Scientist: The target is a bacterial protein containing a response regulatory domain.

Its sequence is: MVKRRILIIEDDDLLRQIYHKKLALEGFKLNHSSSGIGGLQLAKYFRPDLIILDIMLPGGVNGFDVLEALKKDPKTSATPVIVLTNLDSEKKTAMEIGAAEYIVKSEVSIDKVVKTIKRHVDEKSK

The starting binder, a 93-residue helical miniprotein, is: SDREIIREAAEIADKIREVVEEGREVLEELGEDDEKAENELDDAEETYKDLKSFAKAAKSDPKVLGILIIIHGALKDFLEDLRDLLEELKARQ

The predicted pose of the binder on its target:
Amino acid sequence: MVKRRILIIEDDDLLRQIYHKKLALEGFKLNHSSSGIGGLQLAKYFRPDLIILDIMLPGGVNGFDVLEALKKDPKTSATPVIVLTNLDSEKKTAMEIGAAEYIVKSEVSIDKVVKTIKRHVDEKSK
Amino acid sequence: SDREIIREAAEIADKIREVVEEGREVLEELGEDDEKAENELDDAEETYKDLKSFAKAAKSDPKVLGILIIIHGALKDFLEDLRDLLEELKARQ
């Protein structure tokens, strides 16, 4: 059975560990990056089936620039990107760039986020 | 070390190539249309070609070496998954 791959681009170590643990229990293979630059490289070569992206990333690379780069690159443009962030006002922008989903962390449970991830991975596998 | 990472990248590229070549032979012998498997082998072929190019360039370009360092673990995982695909195809013979 081929495990589905998920890439987590999130700078908060505790949140990354929580999602990593929960998604690993669901049978996913995981990789992660705390930076946008590392995330873009892993998106090309880890070849995830789904990307979780926090647009609030430190260090000079805007999370919207990361999302835009993912959607412009033919190697990654078909990969669904779920924006998972504390920002509650940027949904329209993210969806216009091509996000598959925009989730405000404070508004949904981890279990609902996992359910949303599974749905998008299942749809891509067709 | 830097030299070890470059050497391992070249080794992984060769191993991916071998699996792609064998996988294509098995698919041809099966005589079945398997678009998913063909796409996975095509993707792996592009990957080993990129990696081979990166291994050559990393000897003199620190930015390329940085790329290899970032993706090295992901490529080992990819090779393992590709080998699993090959075993699935061979089981259908």

What is the site like?

Colleague: The target offers Gly38, Gln41, Leu42, Lys44, Tyr45 and Phe46 on a helix, Arg5 and Lys29 on strands, and Arg47 and Lys75 in loops. All structures and changes in binding here are computed, not measured.

Scientist: The first variant has E46R and F54L in binder helix 2 and I70F in helix 3. What happens?

Colleague: The starting design has no reliable placement on the target, so its residues have no known partners. The variant ranks lower and is equally unplaced.

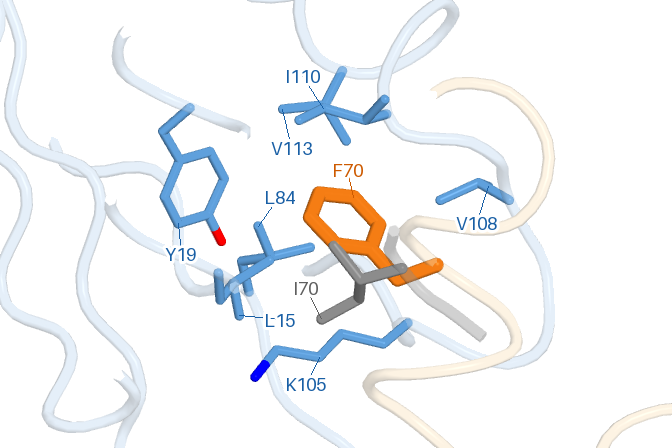
I70F near target Tyr19, Leu84 and Val108, with the old binder overlaid on the new pose; old side chains are gray, new ones orange and target residues blue. Each close-up shows one of several predicted models, with close polar atoms joined by dashes; the discussion ignores those that don't recur across predictions.

Scientist: What about I71F and L75I, both in helix 3?

Colleague: Neither old residue has an assignable contact. The predicted effect is negative, and the pose stays uncertain.

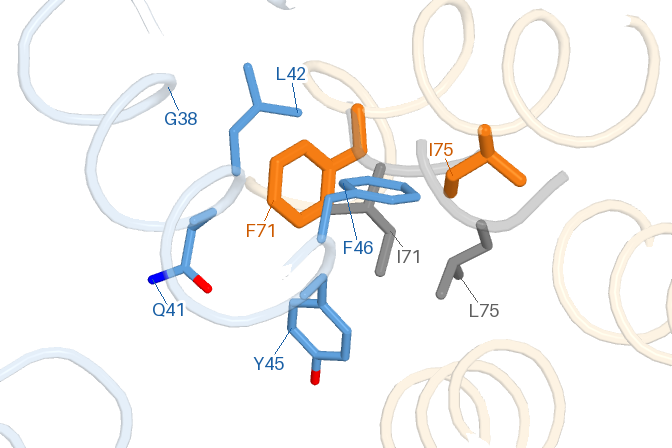
I71F and L75I with target Gln41, Leu42, Tyr45 and Phe46.

Scientist: And D43Q in helix 2 with L75W?

Colleague: Removing a charge and enlarging a side chain makes this variant less likely to bind, by the model. Contacts are unresolved before and after.

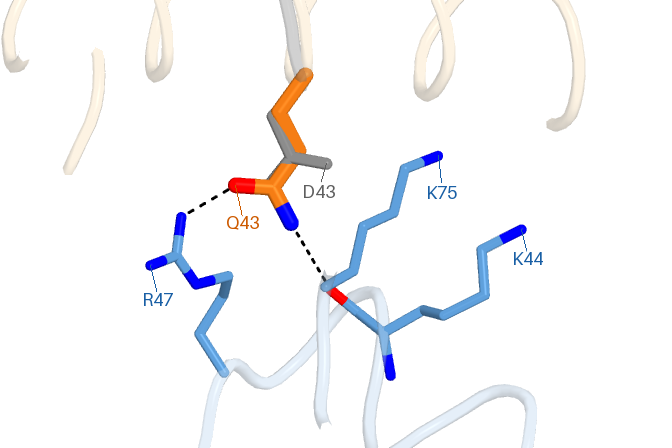
D43Q near target Lys44, Arg47 and Lys75, with the old binder overlaid on the new pose.

Scientist: Suppose helix 3 takes I71V, A74M and D81Q.

Colleague: That ranks lower than the start. Neither design docks convincingly, so I can't say why.

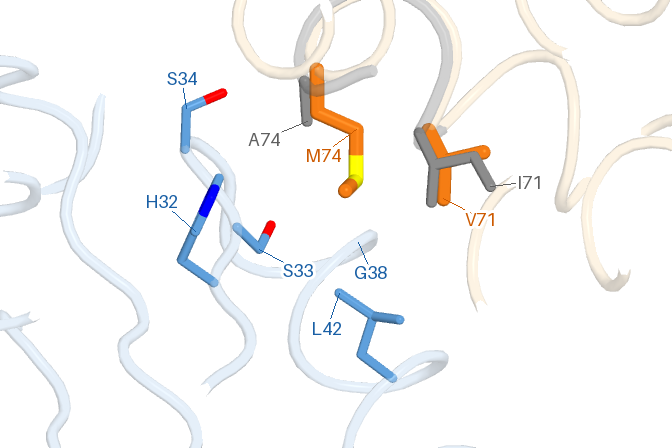
A74M and I71V near target His32, Gly38 and Leu42, with the old binder overlaid on the new pose.

Scientist: How do D43K, E46T and E88M fare, removing three acids from helices 2 and 3?

Colleague: Binding is predicted to be weaker. Losing negative charge might suit a basic site poorly, but there is no trustworthy pose to support that.

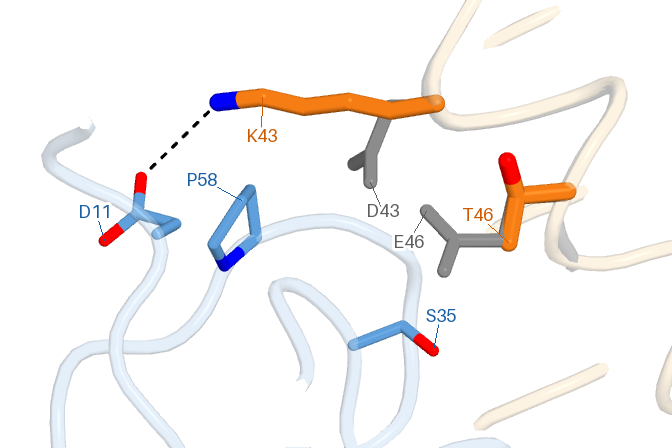
D43K and E46T near target Asp11, Ser35 and Pro58, with the old binder overlaid on the new pose.

Scientist: What if A74M is paired with D77Y?

Colleague: These bulkier helix 3 residues have a negative predicted effect, and the binder still finds no definite position.

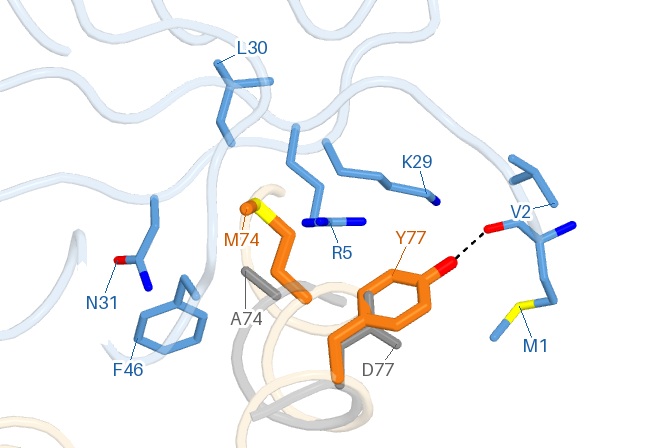
A74M and D77Y near target Arg5, Lys29 and Phe46, with the old binder overlaid on the new pose.

Scientist: And smaller side chains on that helix, I71V and D77S?

Colleague: They also rank lower, with no dependable contacts. The starting design remains the current lead.

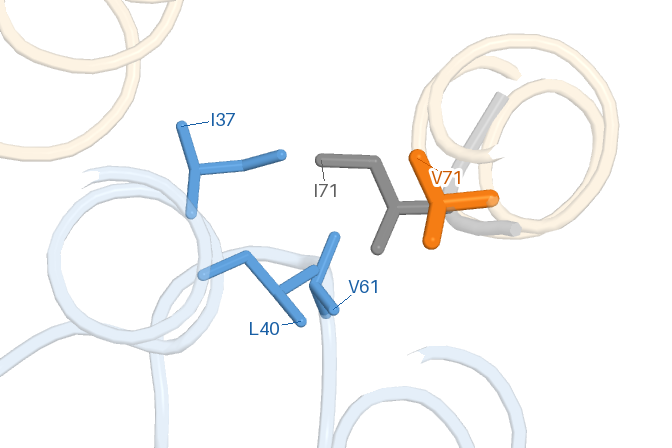
I71V near target Ile37, Leu40 and Val61, with the old binder overlaid on the new pose.

Scientist: What comes of E21N in helix 1 and F78H in helix 3?

Colleague: Glu21 and Phe78 have no established partners. The variant is far more likely to bind, by the model, and becomes the current lead. A definite pose appears, with binder His78 against target Arg47 and Asn21 making no lasting contact. Histidine keeps a flat ring but adds polarity, which may suit arginine, though neither substitution is tested alone.

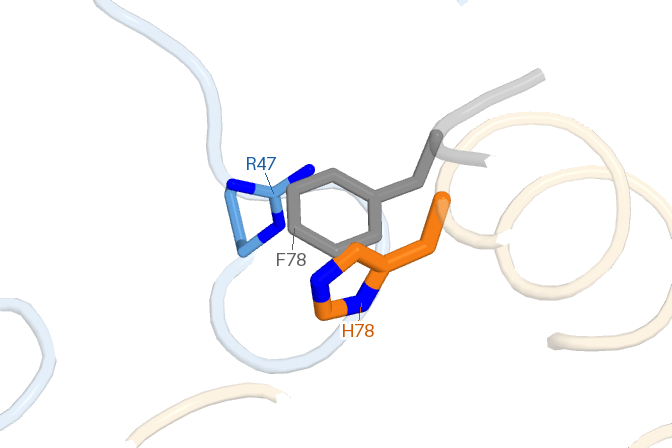
F78H with target Arg47.

Scientist: From that lead, what do G23A, L65A and L75V do?

Colleague: Binder Gly23 in helix 1 and Leu65 in helix 3 have no stable target contacts, while Leu75 only grazes target Tyr45. The variant ranks higher, and all three substitutions carry forward. Val75 now rests against Tyr45, so its compact, branched shape may fit the ring better. The alanines make no steady contact, but could contribute through the fold.

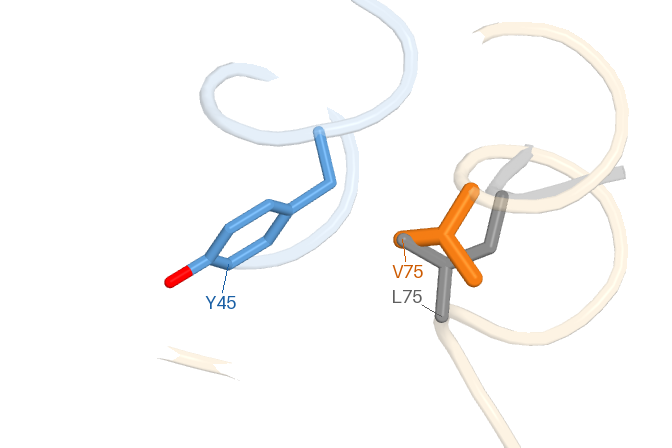
L75V with target Tyr45.

Scientist: Next are E46V, F54L and D81L. What do they replace?

Colleague: Binder Glu46 forms a salt bridge with target Lys75, Phe54 lies against target Tyr45, and Asp81 pairs with target Arg5 and Arg47. The predicted effect is strongly negative. The pose becomes unreliable, plausibly because two charged anchors and an aromatic contact go together.

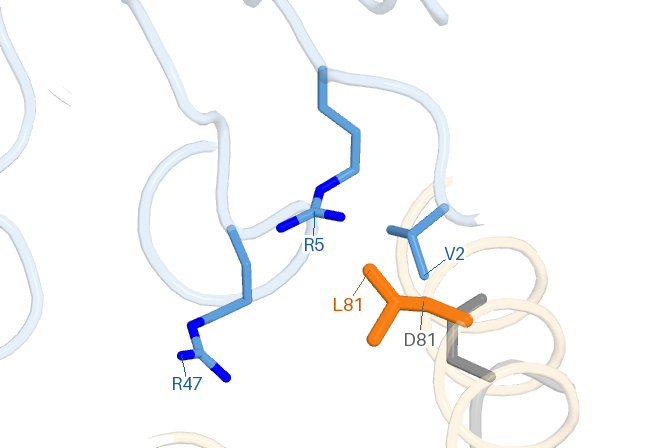
D81L with target Val2, Arg5 and Arg47.

Scientist: How about D50A and D77G?

Colleague: Binder Asp50, in helix 2, presses against target Tyr45 and hydrogen-bonds to it, while Asp77 forms a salt bridge with target Lys29. This variant is predicted to bind much more weakly. Ala50 and Gly77 only brush those partners. Both probably lack the reach to replace the lost interactions, and glycine may also loosen the helix.

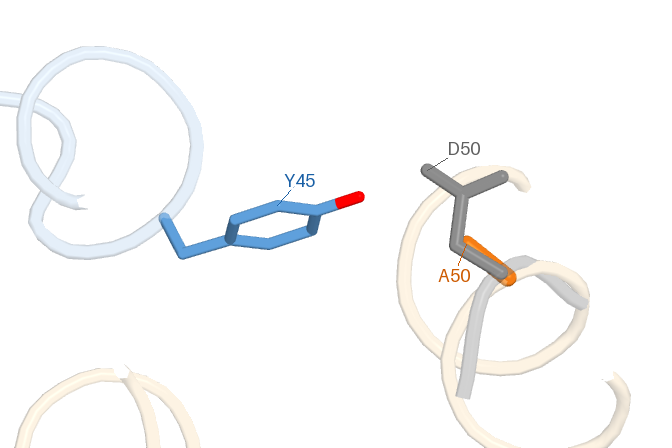
D50A with target Tyr45.

Scientist: And I16M, A44G and D77L?

Colleague: Binder Ile16 in helix 1 and Ala44 in helix 2 have no persistent target contacts, and Asp77 has its bridge to target Lys29. The predicted effect is positive, making this the current lead. Leu77 nestles against target Arg5, Lys29 and Phe46. Covering the ring and the hydrocarbon stems of those basic residues may outweigh the salt bridge. Met16 and Gly44 come along without steady contacts, and their share is unknown.

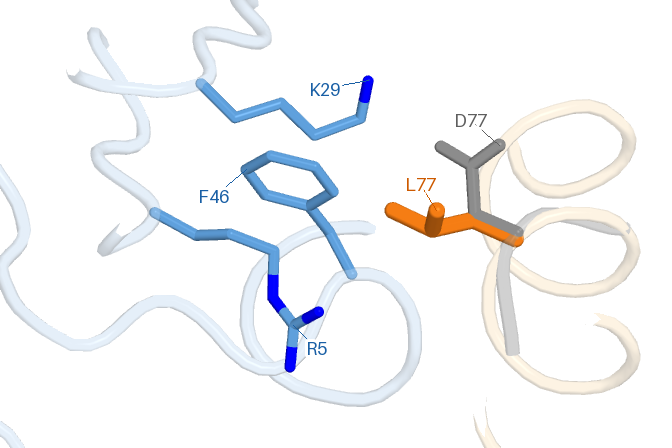
D77L with target Arg5, Lys29 and Phe46.

Scientist: What happens with D50R and V75S?

Colleague: Binder Asp50 and Val75 both touch target Tyr45, the aspartate with a hydrogen bond. The variant ranks far lower and loses its defined placement. Arginine brings bulk and positive charge toward a basic surface, while serine gives up nonpolar contact, so either could be responsible.

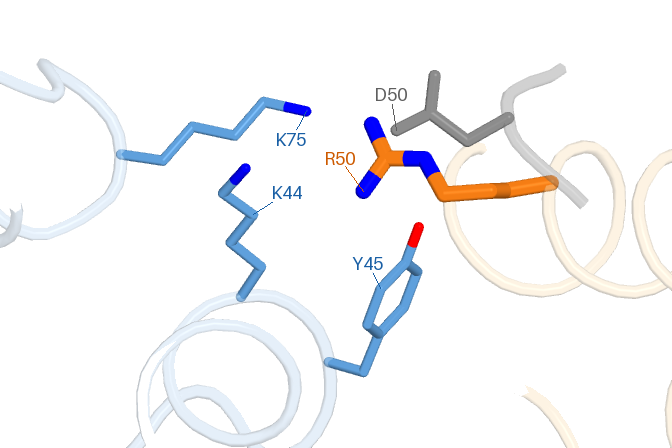
D50R with target Lys44, Tyr45 and Lys75.

Scientist: Take E46D, T47Y and A74G.

Colleague: Binder Glu46 pairs with target Lys75, Thr47 in helix 2 meets target Tyr45, and Ala74 sits against target Tyr45 and Phe46. The model makes this variant much less likely to bind, with no clear pose. Aspartate may be too short, tyrosine may crowd the interface, and glycine removes a methyl group from between the helix and the rings.

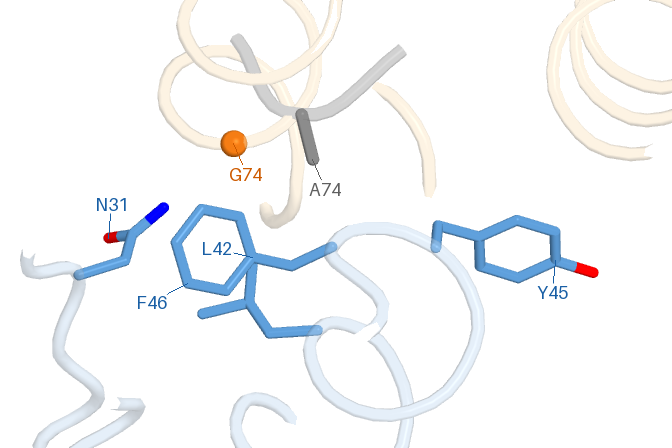
A74G with target Asn31, Leu42, Tyr45 and Phe46.

Scientist: What about V75L and H78M?

Colleague: Binder Val75 touches target Tyr45, and His78 touches target Arg47. Predicted binding is far weaker. Leu75 and Met78 keep those same partners, so the contacts alone don't explain it. The shapes of valine and histidine may simply fit better.

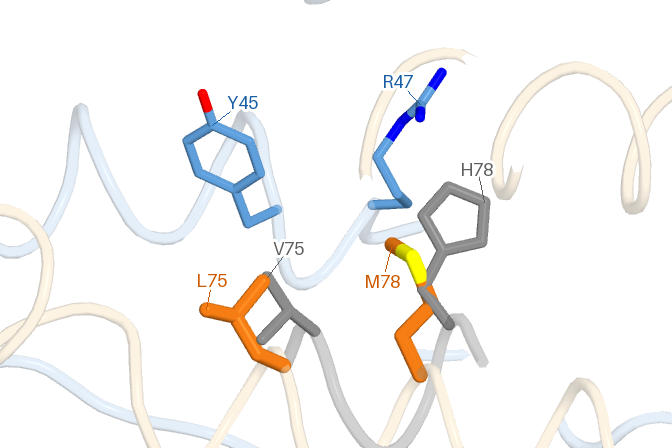
H78M and V75L with target Tyr45 and Arg47.

Scientist: And A65M, L77D and H78Q?

Colleague: Binder Ala65 has no steady partner, Leu77 covers target Arg5, Lys29 and Phe46, and His78 meets target Arg47. The variant ranks much lower. Asp77 regains its bridge to Lys29, Gln78 still meets Arg47, and Met65 has no lasting contact. Elsewhere, binder Glu46 gains a bridge to target Lys44, while binder Phe54 leaves target Tyr45. I infer that added salt bridges don't make up for lost nonpolar contact here.

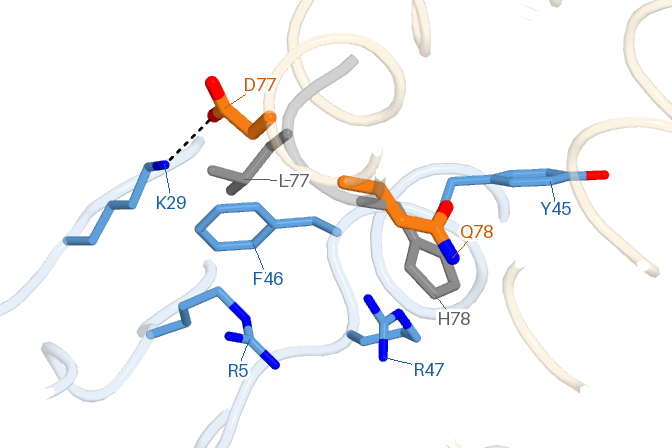
L77D and H78Q with target Arg5, Lys29, Tyr45, Phe46 and Arg47.

Scientist: How do A74I, V75A and H78Y turn out?

Colleague: Binder Ala74 touches target Tyr45 and Phe46, Val75 touches Tyr45, and His78 touches target Arg47. The predicted effect is large and negative, and the pose is no longer dependable. Isoleucine and tyrosine may overfill their spaces while alanine underfills its own.

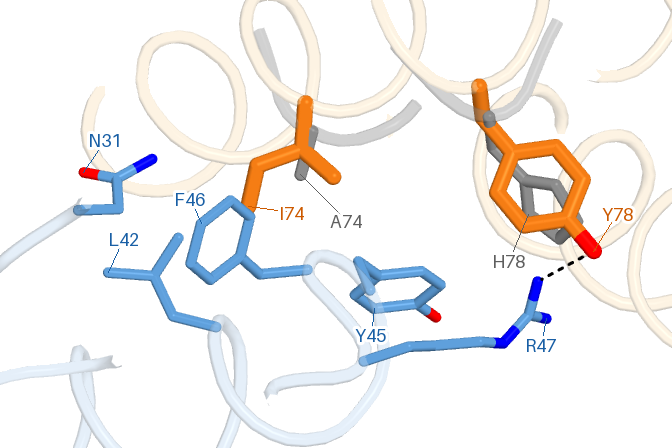
A74I and H78Y with target Leu42, Tyr45, Phe46 and Arg47.

Scientist: Which design is best overall?

Colleague: The one carrying I16M, E21N, G23A, A44G, L65A, L75V, D77L and F78H. It ranks far higher than the start and has a confidently predicted interface.

Its sequence is: SDREIIREAAEIADKMREVVNEAREVLEELGEDDEKAENELDDGEETYKDLKSFAKAAKSDPKVAGILIIIHGAVKLHLEDLRDLLEELKARQ

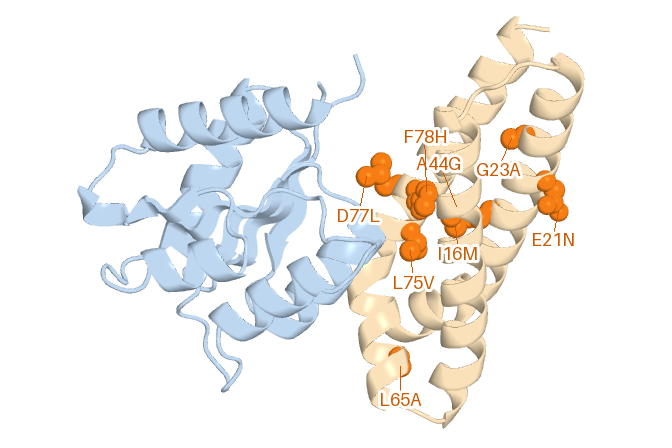
The final complex, with the target pale blue, the binder pale orange and side chains that differ from the start as orange spheres.

Scientist: So what does this target want from a binder?

Colleague: The predictions favor surrounding target Tyr45 with binder Thr47, a hydrogen-bonding Asp50, an aromatic Phe54, Ile71, a small Ala74 and a compact Val75. Binder Ile67 and Ile71 meet target Gln41, and Ile70 covers target Gly38 and Leu42. Toward the basic rim, they favor leucine at binder position 77 against target Arg5, Lys29 and Phe46, and histidine at 78 against target Arg47. Acids complete the interface, with binder Glu46 reaching target Lys75 and Asp81 reaching target Arg5 and Arg47.

They disfavor stripping those acids, replacing Asp50, resizing Ala74 or Val75, and exchanging Leu77 or His78. Because substitutions always come in groups, each single-position preference remains an inference.